Target, a thioesterase domain-containing protein from Oceanicoccus: MADERQLISPFMVHLGIDIVSMQGGKAEVAVTLLPELLNSGGMAHGGLIATLADGAAGAAVFSVMARDKMAVTTDFNLTCLKSTAAGLLTAKGEVIHQGRRLIRADVEVFSDSDLVAKAGVSFMVIERPVPSES

Starting antibody Fv, numbered sequentially along each chain: VH: EVQLVESGGGLVQPGGSLRLSCAASGFTFSESGIHWVRQAPGKGLEWVAYINPKISLKYYADSVKGRFTISADTSKNTAYLQMNSLRAEDTAVYYCARESKDYEYFSRDLDYWGQGTLVTVSS VL: DIQMTQSPSSLSASVGDRVTITCRASQSTNNDVAWYQQKPGKAPKLLIYSDDNLQSGVPSRFSGSRSGTDFTLTISSLQPEDFATYYCQQTNNGVLLTFGQGTKVEIK

Backbone model:
């Protein structure tokens, strides 16, 4: 049963991303910058920031999406604004448009209180696949 | 077999401090969230604190924020709750509990609980 | 913040009775509800997760369901070992957990 709602990949679990909250079209996710998450320059890897932002957007969408539907990412745009080397990264996602077929979420990524990145994510709403019988 | 064993409860005066321990076994401690939940005598369950041991992410109920500190030592498979500036209303049985490994968006259920340890704050 | 309101706060029933306990969330949410059983002097035990899934080792007489903001625990035929207090639980802001106030099921 839980496997039918697997939208969090082992990749996100491996990175240590935690979903702090998701309610009413808003979500917060977090990760601690461990050494293995840094680029060769000692700063947060851009791919890590992207994964965190995608997680925040997805969580925000799932908080308002009908339970018999699912969403697939169709567009993702990330703008990195500041580098960061340590501590807690937090991504705050918010659904800004919810249509029958299209959902748009915006994400802000923070290091403490400093905005370090922004993302925009678009989703297509599809029917949830019929569960396989064992 | 998954086990959680709390210890460190006792009688303490208001304003005092106490440290609770939650010794874990039978699962990969660093990969599971740990919660503290308390129950005052004759009352319901009240969530207190959370730690993700892998990334040391911590959250607290408003009623204990600033007074309680949750921590974990992954080398000992143990979570801790440091309780400072204790008040009479902190009197309760304190349980530690594990989040299930079902890391889905909508589920943070507590599939294993310790036996609880009693904290009494009284003059 | 989401609050979970349980009803009834207590009930009296006989062995063999069908028992229904309801939790109502204060807001519409996609967050799942878990149900716990607690016997006197014991820690709570997970019965139902994700609204309607039985935890391993839980008898099939227990079931859960959701309708909008109403969540229901049903015991189809109450057994002597089912006299306990039952709690619903949902997340309130992710890692913050919110419990209902509990429903005590007593022998009639």

All structures and binding effects described here were predicted by computation, and none is an experimental measurement.

## Round 1: positions 103 and 94

The first variant paired heavy-chain Y103->F with light-chain G94->A. Y103, in CDR-H3, had rested against target I8 and V13, while G94, in CDR-L3, had only grazed the target strand from I19 to M22. Under Y103->F/G94->A, predicted binding to the target was worse, and the starting design remained the parent.

The variant could not be placed on the target with confidence. The lost hydroxyl may have mattered, or the added methyl may have crowded the strand, but the two effects could not be separated.

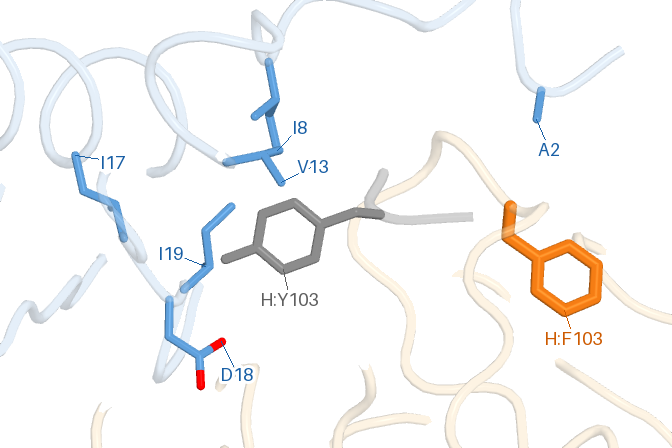
Heavy-chain Y103->F near target I8 and V13, with the variant laid onto the parent's pose (old side chain gray, new side chain orange, target residues blue). Dashes in these pictures mark polar contacts in a single prediction; some don't hold up in repeat predictions, and the text doesn't count them.

## Round 2: position 106

Heavy-chain F106->W enlarged a CDR-H3 residue that had packed against target M22 and F62. The modelled interface became neither stronger nor weaker, and the parent was kept.

W106 lay against target I8 and I19 instead. Exchanging one set of hydrophobic partners for another probably brought little net gain.

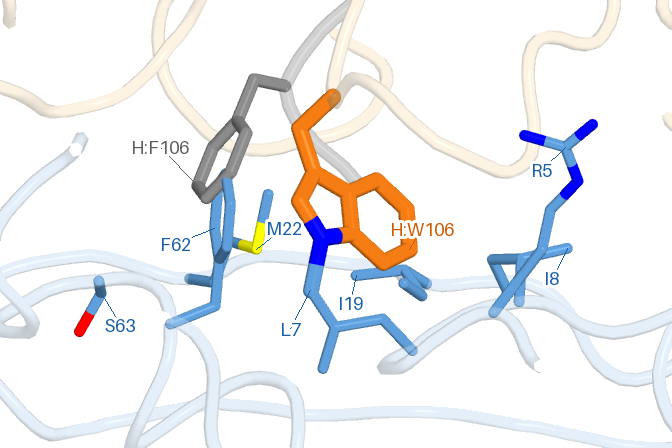
Heavy-chain F106->W with target I8, I19, M22 and F62.

## Round 3: position 105

Heavy-chain Y105->Q replaced a CDR-H3 residue with no persistent target contact. The variant's predicted grip was no tighter or looser than before, and the mutation was not retained.

Q105 also made no lasting contact, suggesting that this position contributed little in this parent.

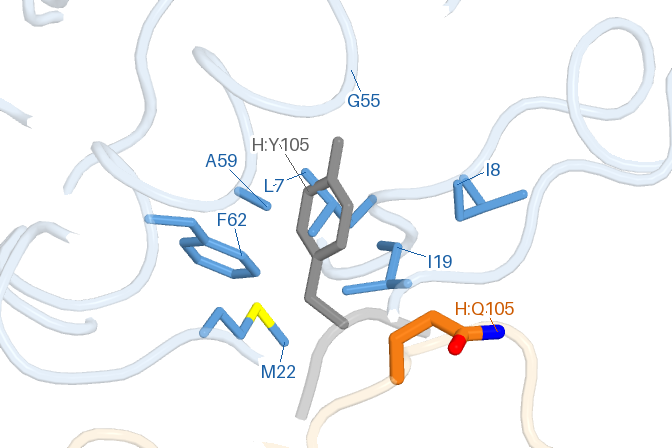
Heavy-chain Y105->Q with target I8, I19, M22 and F62.

## Round 4: positions 105 and 28

Heavy-chain Y105->R was combined with light-chain S28->N in CDR-L1. Neither original residue had consistently touched the target. The binder with Y105->R/S28->N was predicted to be a comparable hit to the parent, which stayed in place.

R105 packed against target D3 and formed a salt bridge with it, N28 stayed clear of the target, and heavy-chain L57 lost contact with target A30. A charge pair so near the target's N-terminus may have been too exposed or mobile to add much.

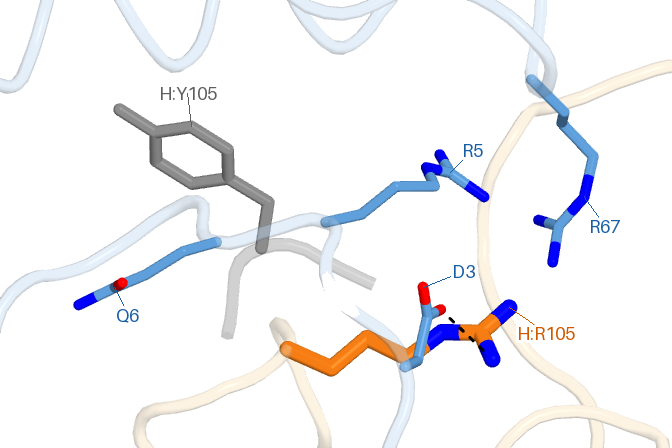
Heavy-chain Y105->R with target D3, R5 and Q6, with the parent laid onto the new pose.

## Round 5: positions 57 and 103

This round introduced heavy-chain L57->D/Y103->H. L57, in CDR-H2, had covered target D18, A30 and L88, and Y103 had contacted target I8 and V13. Under these mutations, computed binding was worse, and both were discarded.

No reliable pose emerged. Aspartate would have put a negative charge beside target D18 and on a partly hydrophobic surface, a plausible penalty. Histidine may also have suited I8 and V13 less well than tyrosine.

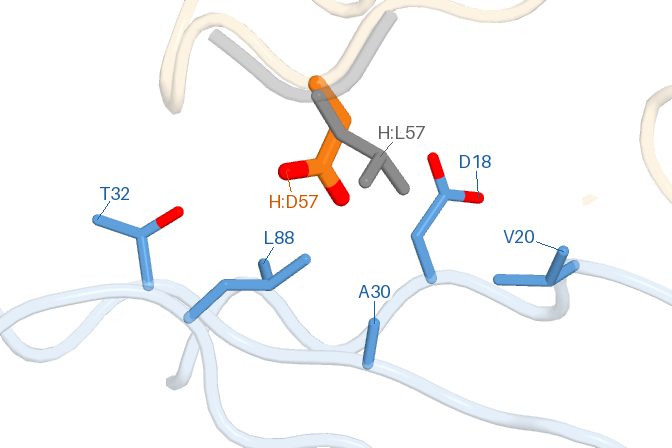
Heavy-chain L57->D with target D18, A30 and L88.

## Round 6: position 104

Heavy-chain E104->S shortened a CDR-H3 side chain that had leaned on target Q6. The predicted interface became stronger, and this variant became the parent.

S104 only brushed target I8, so its own contacts did not explain the gain. Removing a carboxylate near the target's acidic N-terminal segment may have relieved repulsion, or the smaller residue may have let the loop settle more easily.

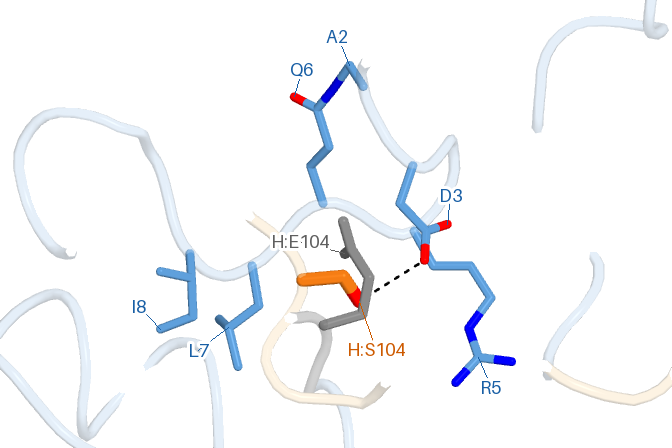
Heavy-chain E104->S with target D3, Q6 and I8.

## Round 7: positions 59 and 32

Heavy-chain Y59->V was paired with light-chain D32->E. Y59, in CDR-H2, had packed on target V20, and D32, in CDR-L1, had formed salt bridges with target R5 and R67. The Y59->V/D32->E variant's modelled grip was tighter than before, and both mutations were carried forward.

V59 made only marginal contact with V20, as did E32 with R67. However, heavy-chain L57 now reached V20, while heavy-chain S100 and D109 engaged R5 through a hydrogen bond and a salt bridge, respectively. Heavy-chain Y105 lost a contact that it had by then made with target I8. The gain may have come from this rearrangement, and neither mutation could be credited alone.

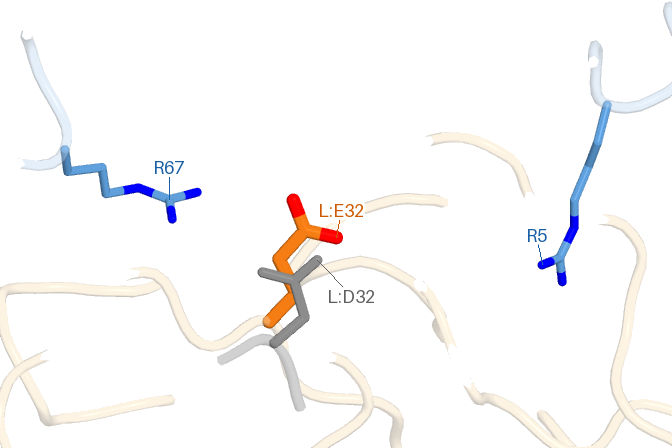
Light-chain D32->E with target R5 and R67.

## Round 8: positions 52 and 55

Heavy-chain N52->T/I55->L altered CDR-H2. N52 had hydrogen-bonded to target D18, while I55 had packed on target T32 and bonded to it through the backbone. The resulting binder was predicted to be a weaker hit than the parent and was dropped.

T52 touched D18 without a hydrogen bond, L55 scarcely reached T32, and the pose shifted. Heavy-chain Y50 lost its bond to D18, and heavy-chain S100 and D109 released target R5. Heavy-chain Y103 and Y105 gained backbone hydrogen bonds to target I8 and Q6, respectively, but these apparently did not compensate for the disrupted CDR-H2 contacts.

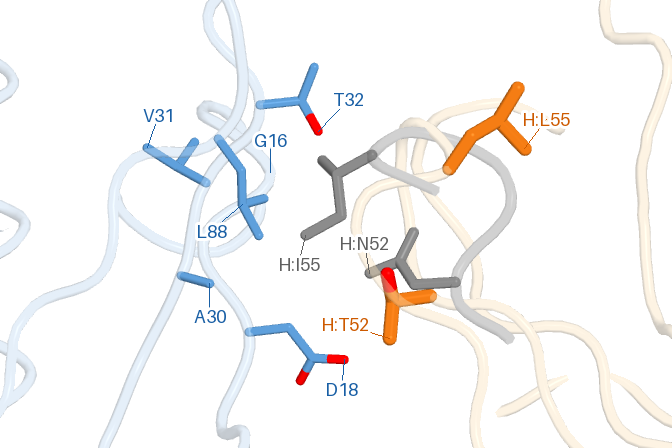
Heavy-chain N52->T/I55->L with target D18, A30 and T32.

## Round 9: position 32

Light-chain E32->H replaced a glutamate that had only skimmed target R67. Under this mutation, predicted binding was worse, so E32 was retained.

H32 touched R67 just as lightly. Heavy-chain Y105 gained packing on target I8, M22 and F62, whereas light-chain Q27 lost its hydrogen bond to target Q23 and light-chain N30 lost packing on F62. An acidic residue probably complemented the nearby target R5 and R67 even without a direct salt bridge.

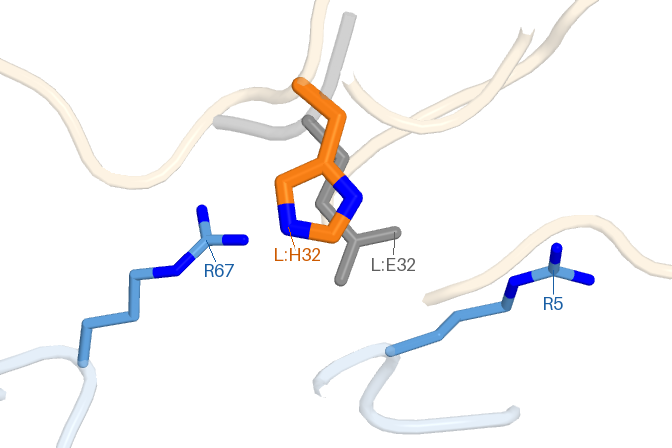
Light-chain E32->H with target R5 and R67.

## Round 10: positions 106 and 53

Heavy-chain F106->W was combined with light-chain N53->F in CDR-L2. In this parent, neither F106 nor N53 had held a stable target contact. Under F106->W/N53->F, the computed interface became stronger, and the variant became the new parent.

W106 hydrogen-bonded to target S9 and packed among target I19, M22, A59 and F62, while F53 stayed off the target. Heavy-chain V59 settled onto target V20, and light-chain N31 and V95 gained backbone hydrogen bonds to target R67 and I19, respectively. Light-chain Q27 and Q55 lost their respective bonds to target Q23 and R5.

The indole, with a broad nonpolar face and an NH donor, seemed well matched to this site. Because the same mutation had been neutral in round 2, any benefit probably depended on the intervening mutations, and a contribution from F53 could not be excluded.

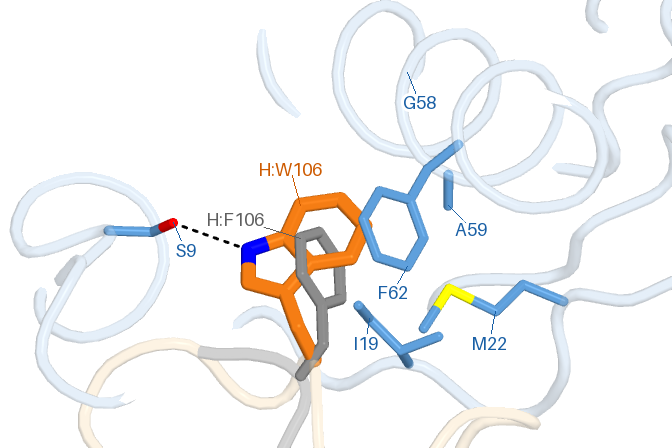
Heavy-chain F106->W with target S9, I19, M22, A59 and F62.

## Round 11: position 59

Heavy-chain V59->G removed a side chain that had packed on target V20. The variant's predicted grip was far looser than before, and V59 was kept.

G59 made no lasting contact, and the binder shifted. Heavy-chain K54 moved onto target L34, and heavy-chain I55 onto target A30 and V31 at the expense of its bond to target T32. Heavy-chain L57 left A30, and heavy-chain W106 lost its bond to target S9. Tyrosine and valine could each cover V20, whereas glycine probably left a gap and loosened the binder's strand.

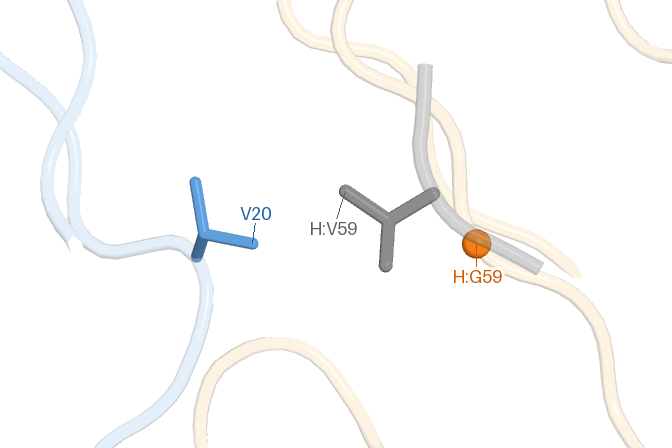
Heavy-chain V59->G with target V20.

## Round 12: positions 104 and 93

Heavy-chain S104->E restored the original glutamate, alongside light-chain N93->D. S104 had lightly touched target L7 and I8. N93, in CDR-L3, had hydrogen-bonded to the target M22 backbone and to Q23, on which it also packed. The binder with S104->E/N93->D was predicted to be a far weaker hit than the parent and was set aside.

E104 barely reached I8, and D93 still touched Q23 but formed neither hydrogen bond. Contacts were also lost between heavy-chain W106 and target S9, light-chain V95 and target I19, and light-chain L96 and target S21. Aspartate lacks asparagine's donor group, and round 6 had already disfavored E104, so both mutations may have contributed.

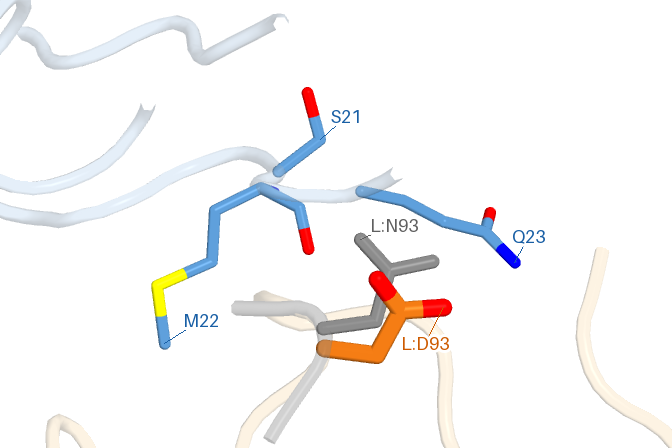
Light-chain N93->D with target S21, M22 and Q23.

## Round 13: position 109

Heavy-chain D109->M replaced a CDR-H3 residue that had formed a salt bridge with target R5. Under this mutation, modelled binding was essentially unaffected, and the parent was unchanged.

M109 did not engage the target. Heavy-chain S100, Y103 and W106 lost interactions with target R5, V13 and S9, respectively, while heavy-chain Y105 gained a hydrogen bond to the target I17 backbone. The contacts did not readily explain the neutral result, although the R5 salt bridge appeared dispensable.

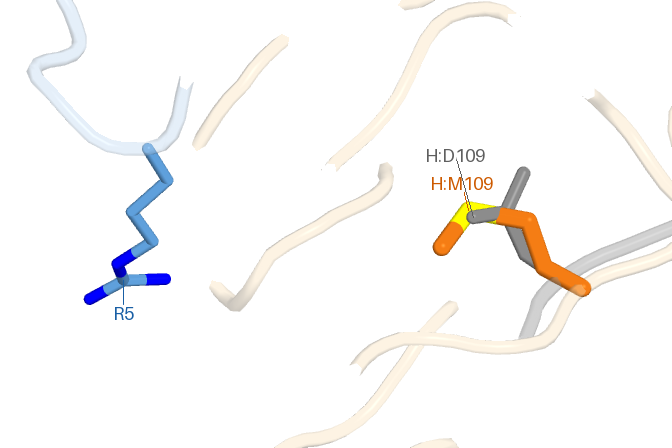
Heavy-chain D109->M with target R5.

## Round 14: positions 52 and 50

Heavy-chain N52->F was paired with light-chain S50->I. N52 had hydrogen-bonded to target D18, and S50, in CDR-L2, had made no regular contact. The predicted interface became far weaker, and neither mutation was adopted.

The variant had no dependable pose. Phenylalanine could not donate a hydrogen bond to D18 and may have crowded it. This was consistent with round 8, where that bond was also lost, but position 52 was never mutated alone.

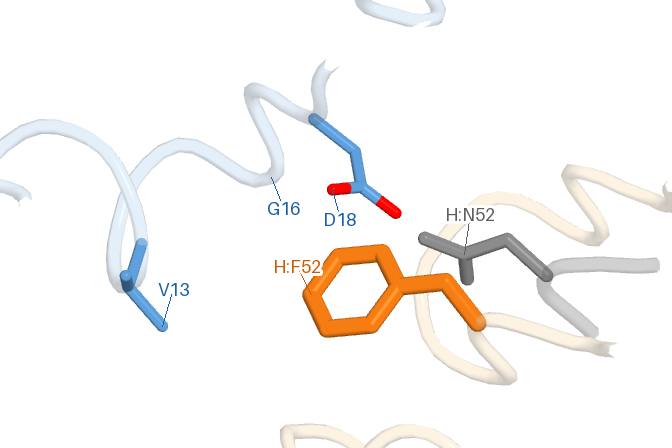
Heavy-chain N52->F with target V13, G16 and D18.

## Overall best design

The best design came from round 10 and carried heavy-chain Y59->V/E104->S/F106->W and light-chain D32->E/N53->F. It was predicted to bind far better than the starting design, with a confidently modelled interface.

Final sequence: VH: EVQLVESGGGLVQPGGSLRLSCAASGFTFSESGIHWVRQAPGKGLEWVAYINPKISLKVYADSVKGRFTISADTSKNTAYLQMNSLRAEDTAVYYCARESKDYSYWSRDLDYWGQGTLVTVSS VL: DIQMTQSPSSLSASVGDRVTITCRASQSTNNEVAWYQQKPGKAPKLLIYSDDFLQSGVPSRFSGSRSGTDFTLTISSLQPEDFATYYCQQTNNGVLLTFGQGTKVEIK

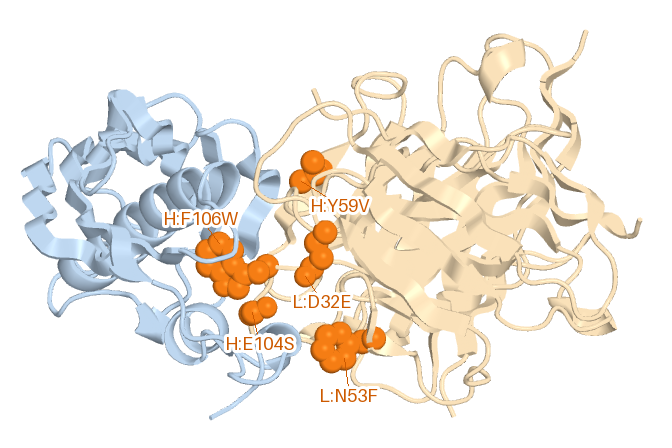
The final complex, with the target in pale blue, the binder in pale orange and side chains that differ from the start as orange spheres.

## What the predictions favored

The modelled interface centered on the target strand from D18 to Q23. The predictions favored hydrogen-bond donors and a positive charge around D18 (heavy-chain Y50, N52 and R108), and hydrophobic cover over V20 and A30 (heavy-chain L57 and V59). Further along, light-chain V95 paired with the strand's backbone, and the amide of light-chain N93 bonded to M22 and Q23.

Beside the strand, target I19, M22, A59 and F62 accommodated a large aromatic residue at heavy-chain 106, although tryptophan's apparent advantage depended on context. A small, neutral residue was preferred at heavy-chain 104 and an acidic one at light-chain 32, near target R5 and R67. Heavy-chain 105 and 109 tolerated substitution, and adding or removing their salt bridges to the target's N-terminal segment made little predicted difference.

Single mutations argued against glycine at heavy-chain 59, glutamate at heavy-chain 104 and histidine at light-chain 32. Paired mutations, less conclusively, argued against acids at heavy-chain 57 or light-chain 93, and against replacing heavy-chain N52, I55 or Y103.